# An antibody Fv against a plasmid stabilization system protein from Methylococcaceae

Target sequence: MKHYQIVILPDAEQDLEASYLYIKEDSPKNALNWYQEIYSKIQKLSSLPLRCPLAPENDYFEEEIRHLIVKNYRVLFTINNDMVYILHARHGHQQWIKPQPPTT

Starting heavy (HC) and light (LC) variable domains, each numbered sequentially: VH: QVQLQQSGAELVRPGTSVKVSCKASGYFFQYFAMEWIKQRPGQGLEWIGVIDPANGYINYNEKFRVKATLTADKSSSTAYMQLSSLTSDDSAVYFCARGVNTYWGQGTLVTVSA VL: DIVMTQAAPSVPVTPGESVSISCRSSKSLLDGKSPLGLFWFLQRPGQSPQVLIYRTSYRFSGVPDRFSGSGSGTAFTLRISRVEAEDVGVYYCMQSFQSPFTFGSGTRLEIK

Here is the predicted structure of the unmutated complex.
């Protein structure tokens, strides 16, 4: 079975931290459980990441964007060579991500 | 606050081994890959490899496959790199870095001297 | 292995002016359409490297907007506008497109 290296890009890291802190304001225990579950599911993308469906955002991006759904969150990722790049983690009620120009 | 605190400088003899530690804080250690990078004066930066602490998966740069051994201890949130059969070519500063090299430790100087 | 080439070992600059630092890869970093695995780092004297740019053109949190990155395929550029004294150091490009990850040889920015 092919192994993919998981690469959590800074935007996704920020999304995950923001969601953790948001949940923590209400329940530190729920935030920890959410954090453990979502990262555990992300790490499973090291095998068979192609089983995840194309994301609706795929029509807006040059990359082939897939998503992994964990509870009410969508983890957006793309596969590049032997890497799985984690691009974003968005709450399910957030608007679909559109291509953004570089921040410079 | 993500912090990576590395063990102190090492002065060692050729043919011996050394083990460098990298203690992580400010995040969930087991969910982020830890990378190791070598820096020699005049030779820039060389990627040694990466370890996934959650499952122990390791990917080595083939140049370092025999030289380096990466391990991680989830209970202490500490990653380790052991260098074996040391030669003068192993004298360098060694960094740990989290993720795709986004947060770096302070570096550990290893000096191999007869 | 992908070789990352920074042809200029140093670049002198007058404070307040702009500078560009170039990096070339021996293999295209495109798989599909975007060079996701191209990074720029700054190592100031006596410090660890710090990330400036990821995904070729995105600034890392806290990096001033006078830093910008561009490029595609095999050719990449870091631009620094209005260079300041704190920008002195060695700039490295790095690819994470394929294992092993590899760095450019570095370009030292010098204030003249």
């Amino acid at each position: 079975m092919k192994h993919y290296q998981i690469v959590i890009l800074p935007d996704a890291e920020q999304d995950l931290e923001a969601s953790y802190l948001y949940i923590k304001e209400d329940s530190p225990k729920n935030a920890l459980n959410w954090y453990q579950e979502i990262y555990s599911k992300i790490q499973k993308l090291s095998s068979l990441p192609l089983r995840c469906p194309l994301a609706p955002e795929n029509d807006y991006f040059e990359e082939e964007i897939r998503h992994l759904i964990v509870k009410n969150y969508r983890v957006l990722f793309t596969i590049n060579n032997d890497m799985v790049y984690i691009l974003h983690a968005r709450h399910g009620h957030q608007q679909w991500i559109k291509p953004q120009p570089p921040t410079t | 606050q993500v912090q990576l605190q590395q063990s102190g400088a090492e002065l060692v003899r050729p043919g011996t081994s050394v083990k460098v530690s990298c203690k992580a804080s400010g995040y969930f250690f087991q969910y982020f890959a830890m990378e190791w990078i070598k820096q020699r004066p005049g030779q820039g930066l060389e990627w040694i490899g990466v370890i996934d602490p959650a499952n122990g998966y390791i990917n080595y740069n083939e140049k370092f496959r025999v030289k380096a051994t990466l391990t991680a201890d989830k209970s202490s949130s500490t990653a380790y790199m052991q260098l074996s059969s040391l030669t003068s070519d192993d004298s360098a500063v060694y960094f740990c870095a989290r993720g795709v090299n986004t947060y770096w430790g302070q570096g550990t100087l290893v000096t191999v001297s007869a | 292995d992908i070789v990352m080439t920074q042809a200029a070992p140093s670049v002198p600059v007058t404070p307040g002016e702009s500078v560009s630092i170039s990096c070339r890869s021996s293999k295209s970093l495109l798989d599909g359409k975007s060079p996701l695995g191209l990074f720029w780092f700054l190592q100031r004297p006596g410090q660890s490297p710090q990330v400036l740019i990821y995904r070729t053109s995105y600034r890392f949190s806290g990096v001033p907007d006078r830093f910008s990155g561009s490029g595609s395929g095999t050719a990449f550029t870091l631009r620094i506008s209005r260079v300041e004294a704190e920008d002195v150091g060695v700039y490295y490009c790095m690819q994470s497109f394929q294992s092993p990850f590899t760095f450019g040889s570095g370009t030292r920015l010098e204030i003249k």

All structures and outcomes here are computed predictions, not measurements.

## HC CDR3 and the CDR1 loops

HC R98 forms a salt bridge with target E13. What does the substitution HC R98I do? The variant scores far below its parent, the starting design, and cannot be placed reliably on the target. Isoleucine has no charge to offer glutamate, suggesting that the salt bridge helps anchor the complex.

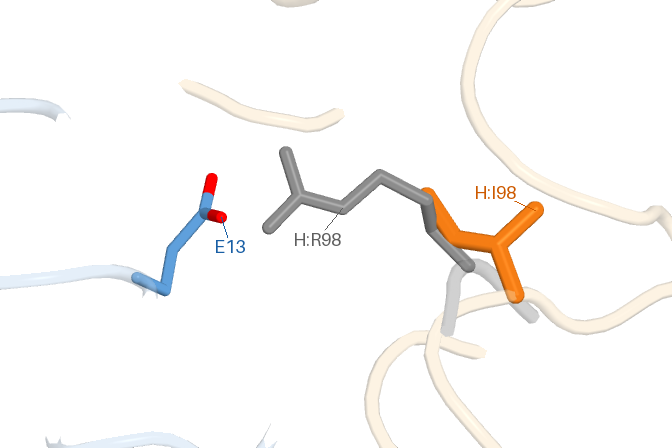
HC R98I near target E13, with the old side chain gray, the new one orange and target residues blue. Throughout, dashed lines are the polar contacts of just the one model drawn; a bond that most other predictions lack is treated as absent in the text.

LC L36 rests against target Y85. How does LC L36F compare? It scores level with the parent, which is kept. The ring reaches target E63, T78 and L87 as well as Y85, so there seems to be room here, but no reward for filling it.

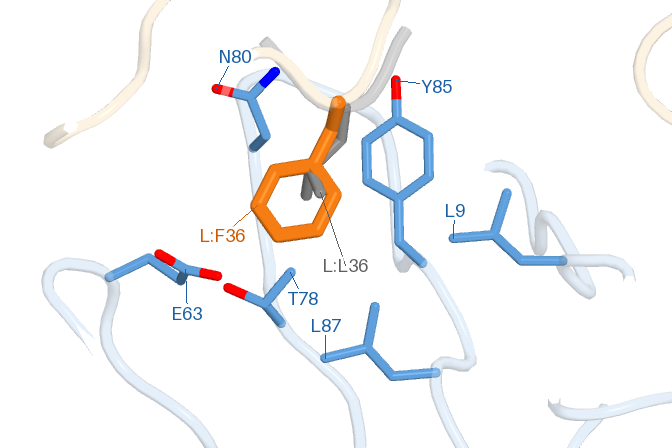
LC L36F with target L9, E63, T78, N80, Y85 and L87.

HC Y31 lies against target Y35, Q36 and Y39, its backbone hydrogen-bonded to Q43; HC Y57 touches target H3, and LC R59 target T103. What follows from HC Y31F, HC Y57W and LC R59F? The calculation has no preference, and the parent stays. All three rings keep their predecessors' packing partners, which may explain the tie. The bond to Q43 disappears, while HC T102 gains one to target E13.

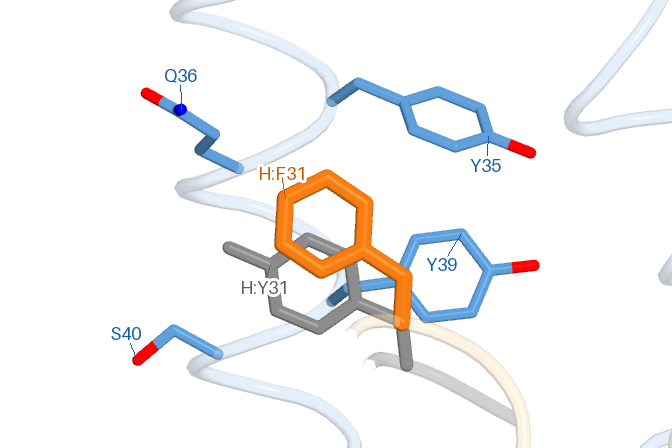
HC Y31F with target Y35, Q36, Y39 and S40.

HC F28 contacts target Y20, L32 and Y35, LC L36 contacts target Y85, and framework residue LC Y54 covers target P10 and D11, hydrogen-bonding to the latter. How do HC F28L, LC L36W and LC Y54G fare together? The variant is disfavored. Leucine loses L32, tryptophan trades Y85 for target N80, and glycine holds no lasting contact. Removing the tyrosine is a plausible cost, though it is not tested alone.

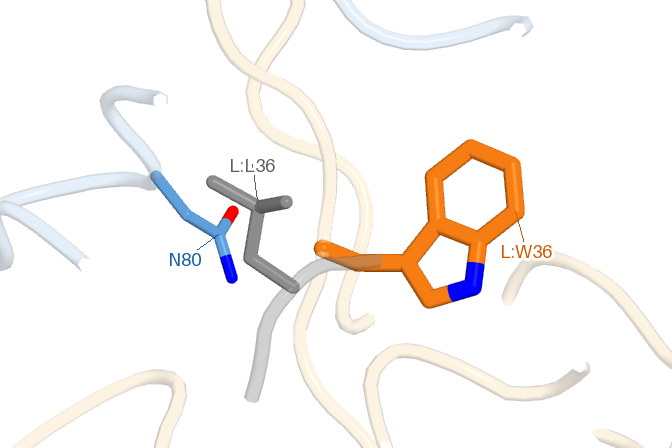
LC L36W beside target N80, with the old binder laid onto the new pose.

HC Y31 sits on the target's Y35–Y39 helix, LC S57 grazes target P102 and T103, and LC R59 touches T103. What about HC Y31W, LC S57I and LC R59K? The result is a tie, so the parent stays. Tryptophan reaches target L16 and hydrogen-bonds to Y35, and isoleucine meets P102. Lysine loses contact, however, and LC Y54 loses its bond to target D11, so gains and losses may cancel.

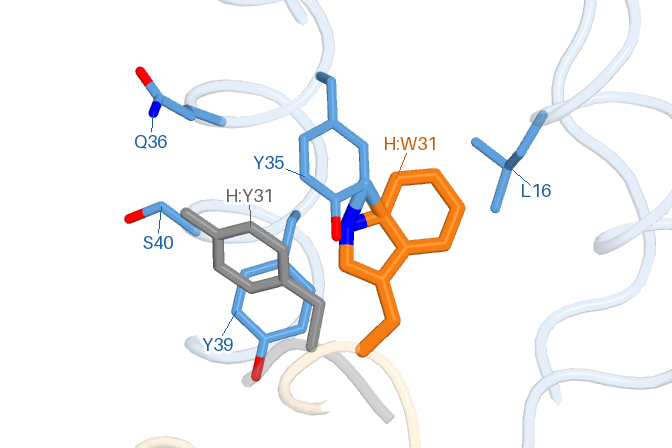
HC Y31W with target L16, Y35, Q36, Y39 and S40.

HC F28, HC Y31 and LC L36 all lean on target tyrosines, including Y35 and Y85. What happens with HC F28K, HC Y31Q and LC L36E? The calculation strongly disfavors the variant and finds no dependable pose. Polar and charged groups probably suit these largely nonpolar patches poorly, though no single substitution can be blamed.

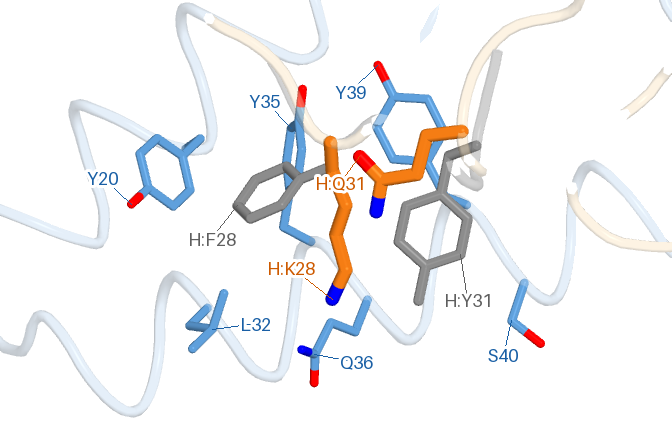
HC Y31Q and F28K with target Y20, L32, Y35, Q36, Y39 and S40.

## The CDR2 loops and their neighbors

HC N55 has no persistent contact with the target. Does HC N55D matter? It scores above the parent and replaces it. Aspartate adds a negative charge with little change in shape, but only brushes target Q43, so the contacts do not explain the gain.

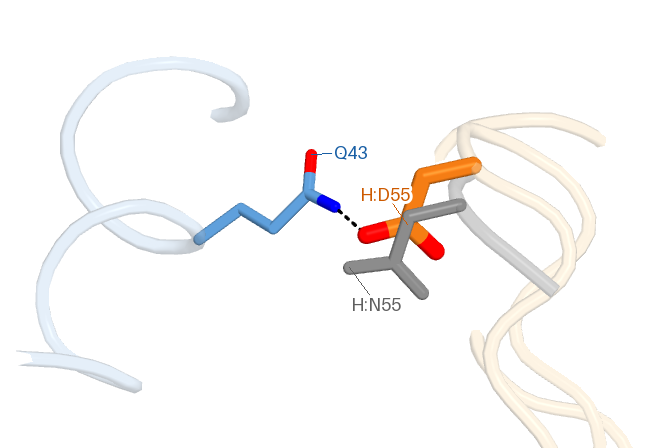
HC N55D near target Q43.

HC Y57 touches target H3, LC F39 skims target L9, and LC Y58 packs against target Q100 and hydrogen-bonds to its backbone. Where do HC Y57F, LC F39S and LC Y58F leave the design? About where it was, and they are not kept. HC F57 retains H3, serine loses contact, and LC F58 only grazes target D11. New hydrogen bonds from HC Y31 to target Q43 and LC R59 to target T103 may offset the lost one.

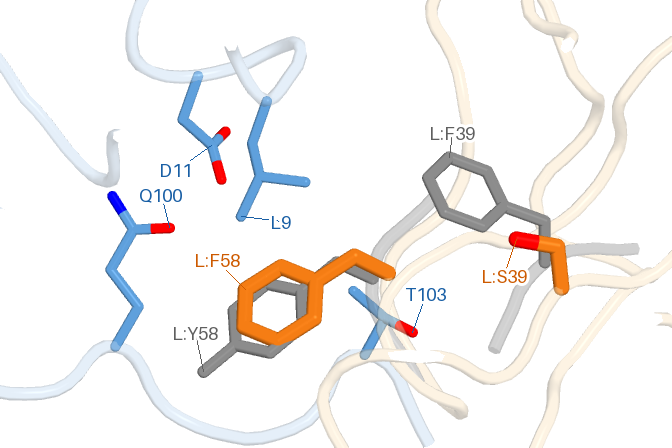
LC Y58F and F39S with target L9, D11, Q100 and T103.

HC F28 meets target Y20, L32 and Y35, HC F32 meets target E13, and LC F60 meets target P10. What is the effect of HC F28L, HC F32T and LC F60M? The variant matches the parent without displacing it. Leucine and methionine preserve the old contacts, suggesting that nonpolar chains can stand in for these rings. Threonine merely skims target Y39, while HC T102 picks up a hydrogen bond to E13.

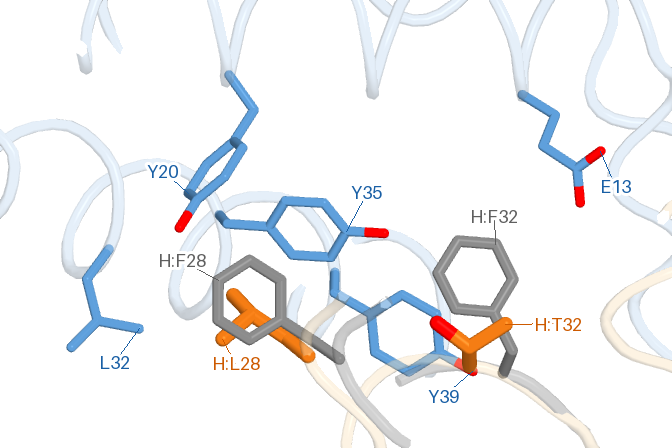
HC F28L and F32T with target E13, Y20, L32, Y35 and Y39.

## The CDR3 loops and surrounding contacts

HC R98 pairs with target E13, and LC L36 now touches target Y85 and L87. How does HC R98E with LC L36M score? Below the parent. Methionine keeps both partners and adds target E63 and T78, but the new glutamate sits close to E13. Repulsion in place of a salt bridge is the likelier cause.

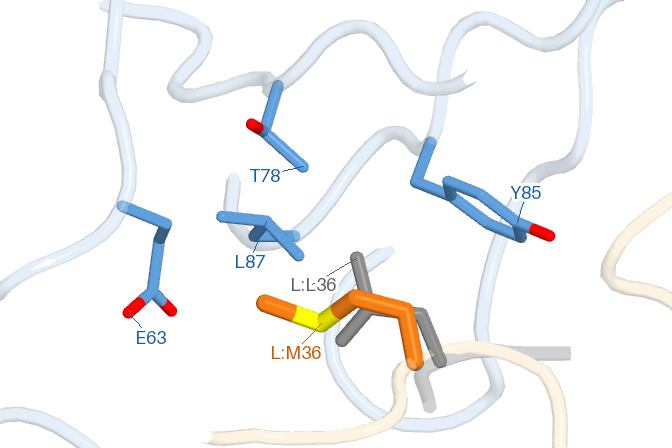
LC L36M with target E63, T78, Y85 and L87.

Beside the HC R98 salt bridge, HC Y103 lightly touches target E13; elsewhere, HC N59 brushes target Q5. What comes of HC N59H, R98Y and Y103T? The calculation disfavors them. Histidine still only brushes Q5, and neither HC Y98 nor HC T103 engages the target. Losing the positive partner of E13 is again the probable cost.

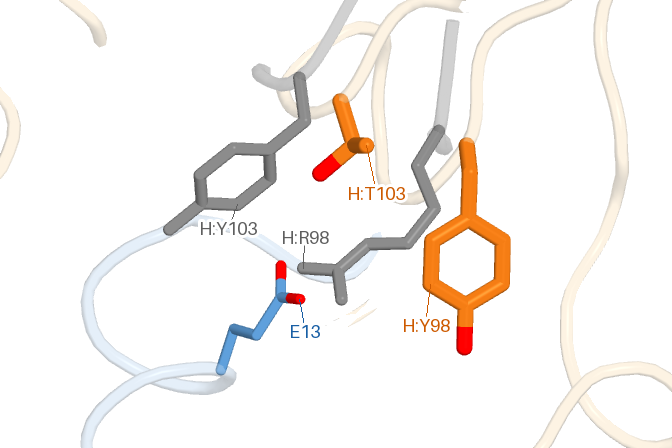
HC R98Y and Y103T near target E13.

LC S34 hydrogen-bonds to target E63, while LC F97 lies on target N80 and N81 with a backbone bond to N81. How do LC S34T and F97L compare? They score about the same, and the parent is retained. Threonine loses contact and leucine keeps only N80, so neither hydrogen bond appears essential.

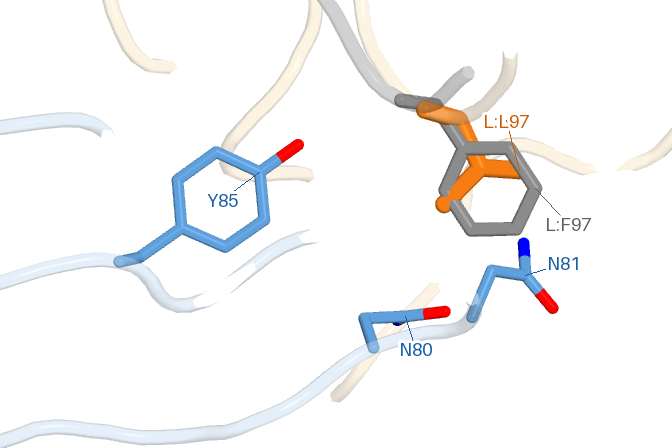
LC F97L with target N80, N81 and Y85.

HC F28 rests on target Y20, L32 and Y35, LC L36 on target Y85 and L87, and the LC S96 backbone bonds to Y85. What do HC F28P, LC L36F and LC S96A produce? The variant falls far below the parent, with no trustworthy pose. LC L36F was neutral earlier and alanine can keep a backbone bond, so suspicion falls on proline, which removes a large side chain and restricts the loop. That remains an inference.

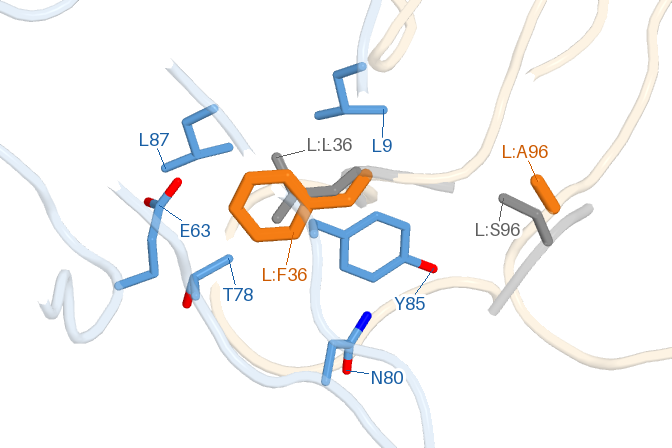
LC L36F and S96A with target L9, E63, T78, N80, Y85 and L87.

LC L29, F39 and S99 make only glancing contact with target N80, L9 and M83, respectively. What about LC L29V, F39K and S99D? This variant is disfavored. Valine and lysine lose contact, and aspartate still grazes M83. Other contacts shift too: HC V100 leaves target V7, and HC Y31 leaves target Q36. Two new charges near nonpolar target residues may unsettle the fit.

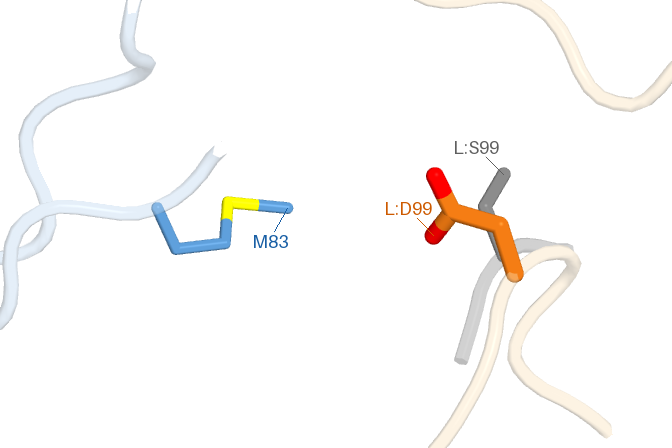
LC S99D near target M83, with the old binder laid onto the new pose.

## Around LC CDR2 and HC CDR2

LC R59 lies against target T103, near the end of the target chain. What does LC R59S change? The score holds steady, and the parent stands. Serine makes no lasting contact, so this peripheral interaction seems to contribute little.

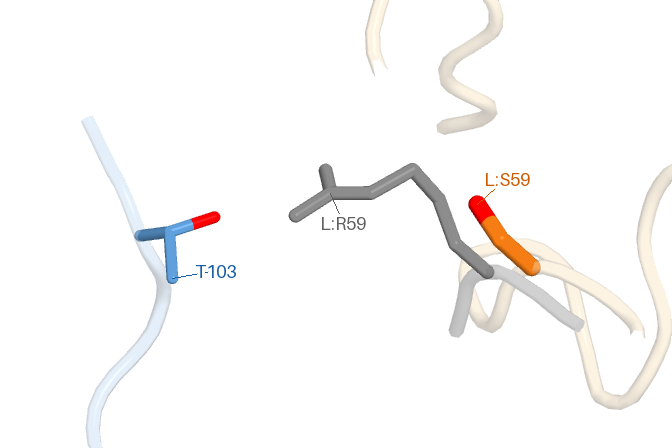
LC R59S near target T103.

HC A54 just reaches target Q43, and LC S96 bonds to target Y85 through its backbone. How do HC A54F and LC S96A fare? The calculation favors the variant, which becomes the parent. Phenylalanine packs against target S40 and Q43, while alanine keeps the backbone bond. HC Y31 also bonds to Q43, and HC D55 to target H3, though LC Y58 loses its bond to target Q100. Fuller coverage of the helix is a plausible reason, but neither substitution is tested alone.

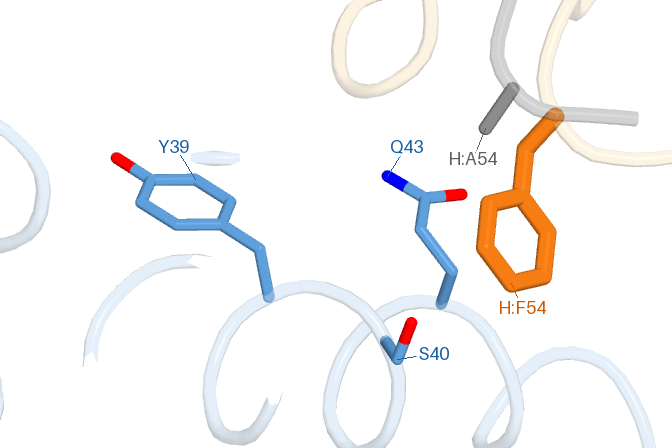
HC A54F with target Y39, S40 and Q43.

HC D52 grazes target Q43, HC T102 has no stable contact, and LC L36 touches target Y85. What results from HC D52N, HC T102I and LC L36I? The variant scores above the parent, and all three are carried forward. Asparagine, whose amide can both donate and accept, hydrogen-bonds to Q43. HC I102 skims target P10, LC I36 keeps Y85, and HC D55 loses its bond to target H3. The new amide bond may help, but the credit cannot be divided.

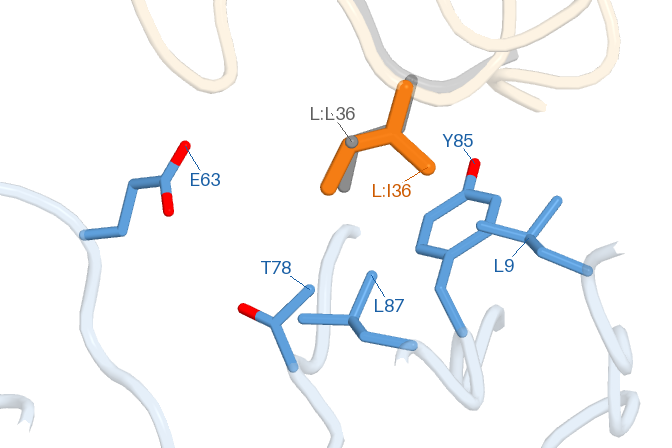
LC L36I with target L9, E63, T78, Y85 and L87.

HC D55 now brushes target H3 and S46, and HC V100 packs against target V7. What happens with the reversion HC D55N plus HC V100P? The calculation sees little difference, so the parent stays. Both new residues keep the old contacts, proline apparently supplying a nonpolar surface much like valine's. The tie cautions against treating the charge at HC 55 as essential.

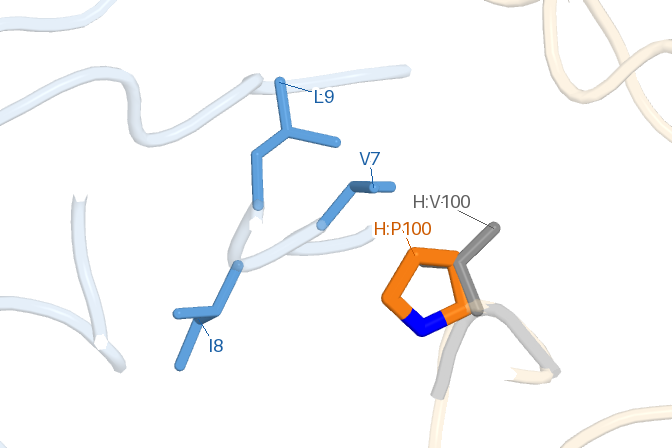
HC V100P with target V7, I8 and L9.

## What this target wants from a binder

The best design carries HC D52N, A54F, N55D and T102I with LC L36I and S96A. It scores far above the start, and its interface is confidently predicted.

Its sequence: VH: QVQLQQSGAELVRPGTSVKVSCKASGYFFQYFAMEWIKQRPGQGLEWIGVINPFDGYINYNEKFRVKATLTADKSSSTAYMQLSSLTSDDSAVYFCARGVNIYWGQGTLVTVSA VL: DIVMTQAAPSVPVTPGESVSISCRSSKSLLDGKSPIGLFWFLQRPGQSPQVLIYRTSYRFSGVPDRFSGSGSGTAFTLRISRVEAEDVGVYYCMQAFQSPFTFGSGTRLEIK

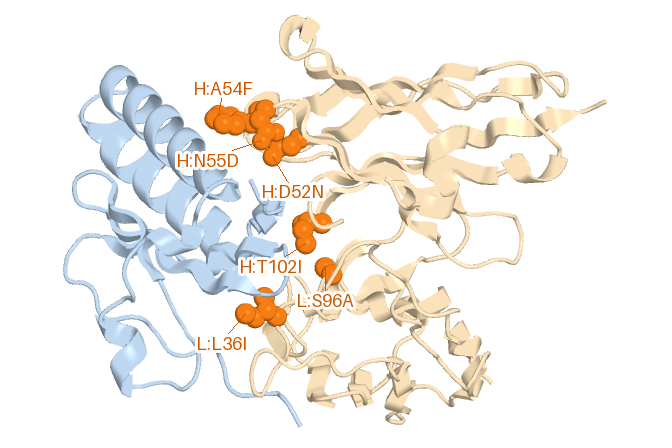
The final complex, with the target pale blue, the binder pale orange and side chains that differ from the start as orange spheres.

The predictions favor arginine at HC 98, opposite target E13; every variant that replaces it scores lower. Along the target helix from L32 to K44, they favor a nonpolar side chain at HC 28 and an aromatic one at HC 31. Phenylalanine at HC 54 and asparagine at HC 52, both meeting target Q43, belong to favored combinations. Aspartate at HC 55 helps when introduced, for unclear reasons.

In the modelled complex, LC Y54, R55 and F60 surround target L9 to D11, offering rings for P10 and both a hydrogen bond and a salt bridge for D11. Nonpolar residues cover the target's strands: HC V100 on V7, LC I36 on Y85 and LC F101 on M83. The backbones of LC A96 and F97 bond to target Y85 and N81, while LC 58 and 59 tolerate change.

The predictions argue against an acid facing target E13 and, less certainly because these changes come in groups, against proline at HC 28, glycine at LC 54 and new charges on the nonpolar patches. Extra contacts alone do not ensure a better predicted binder.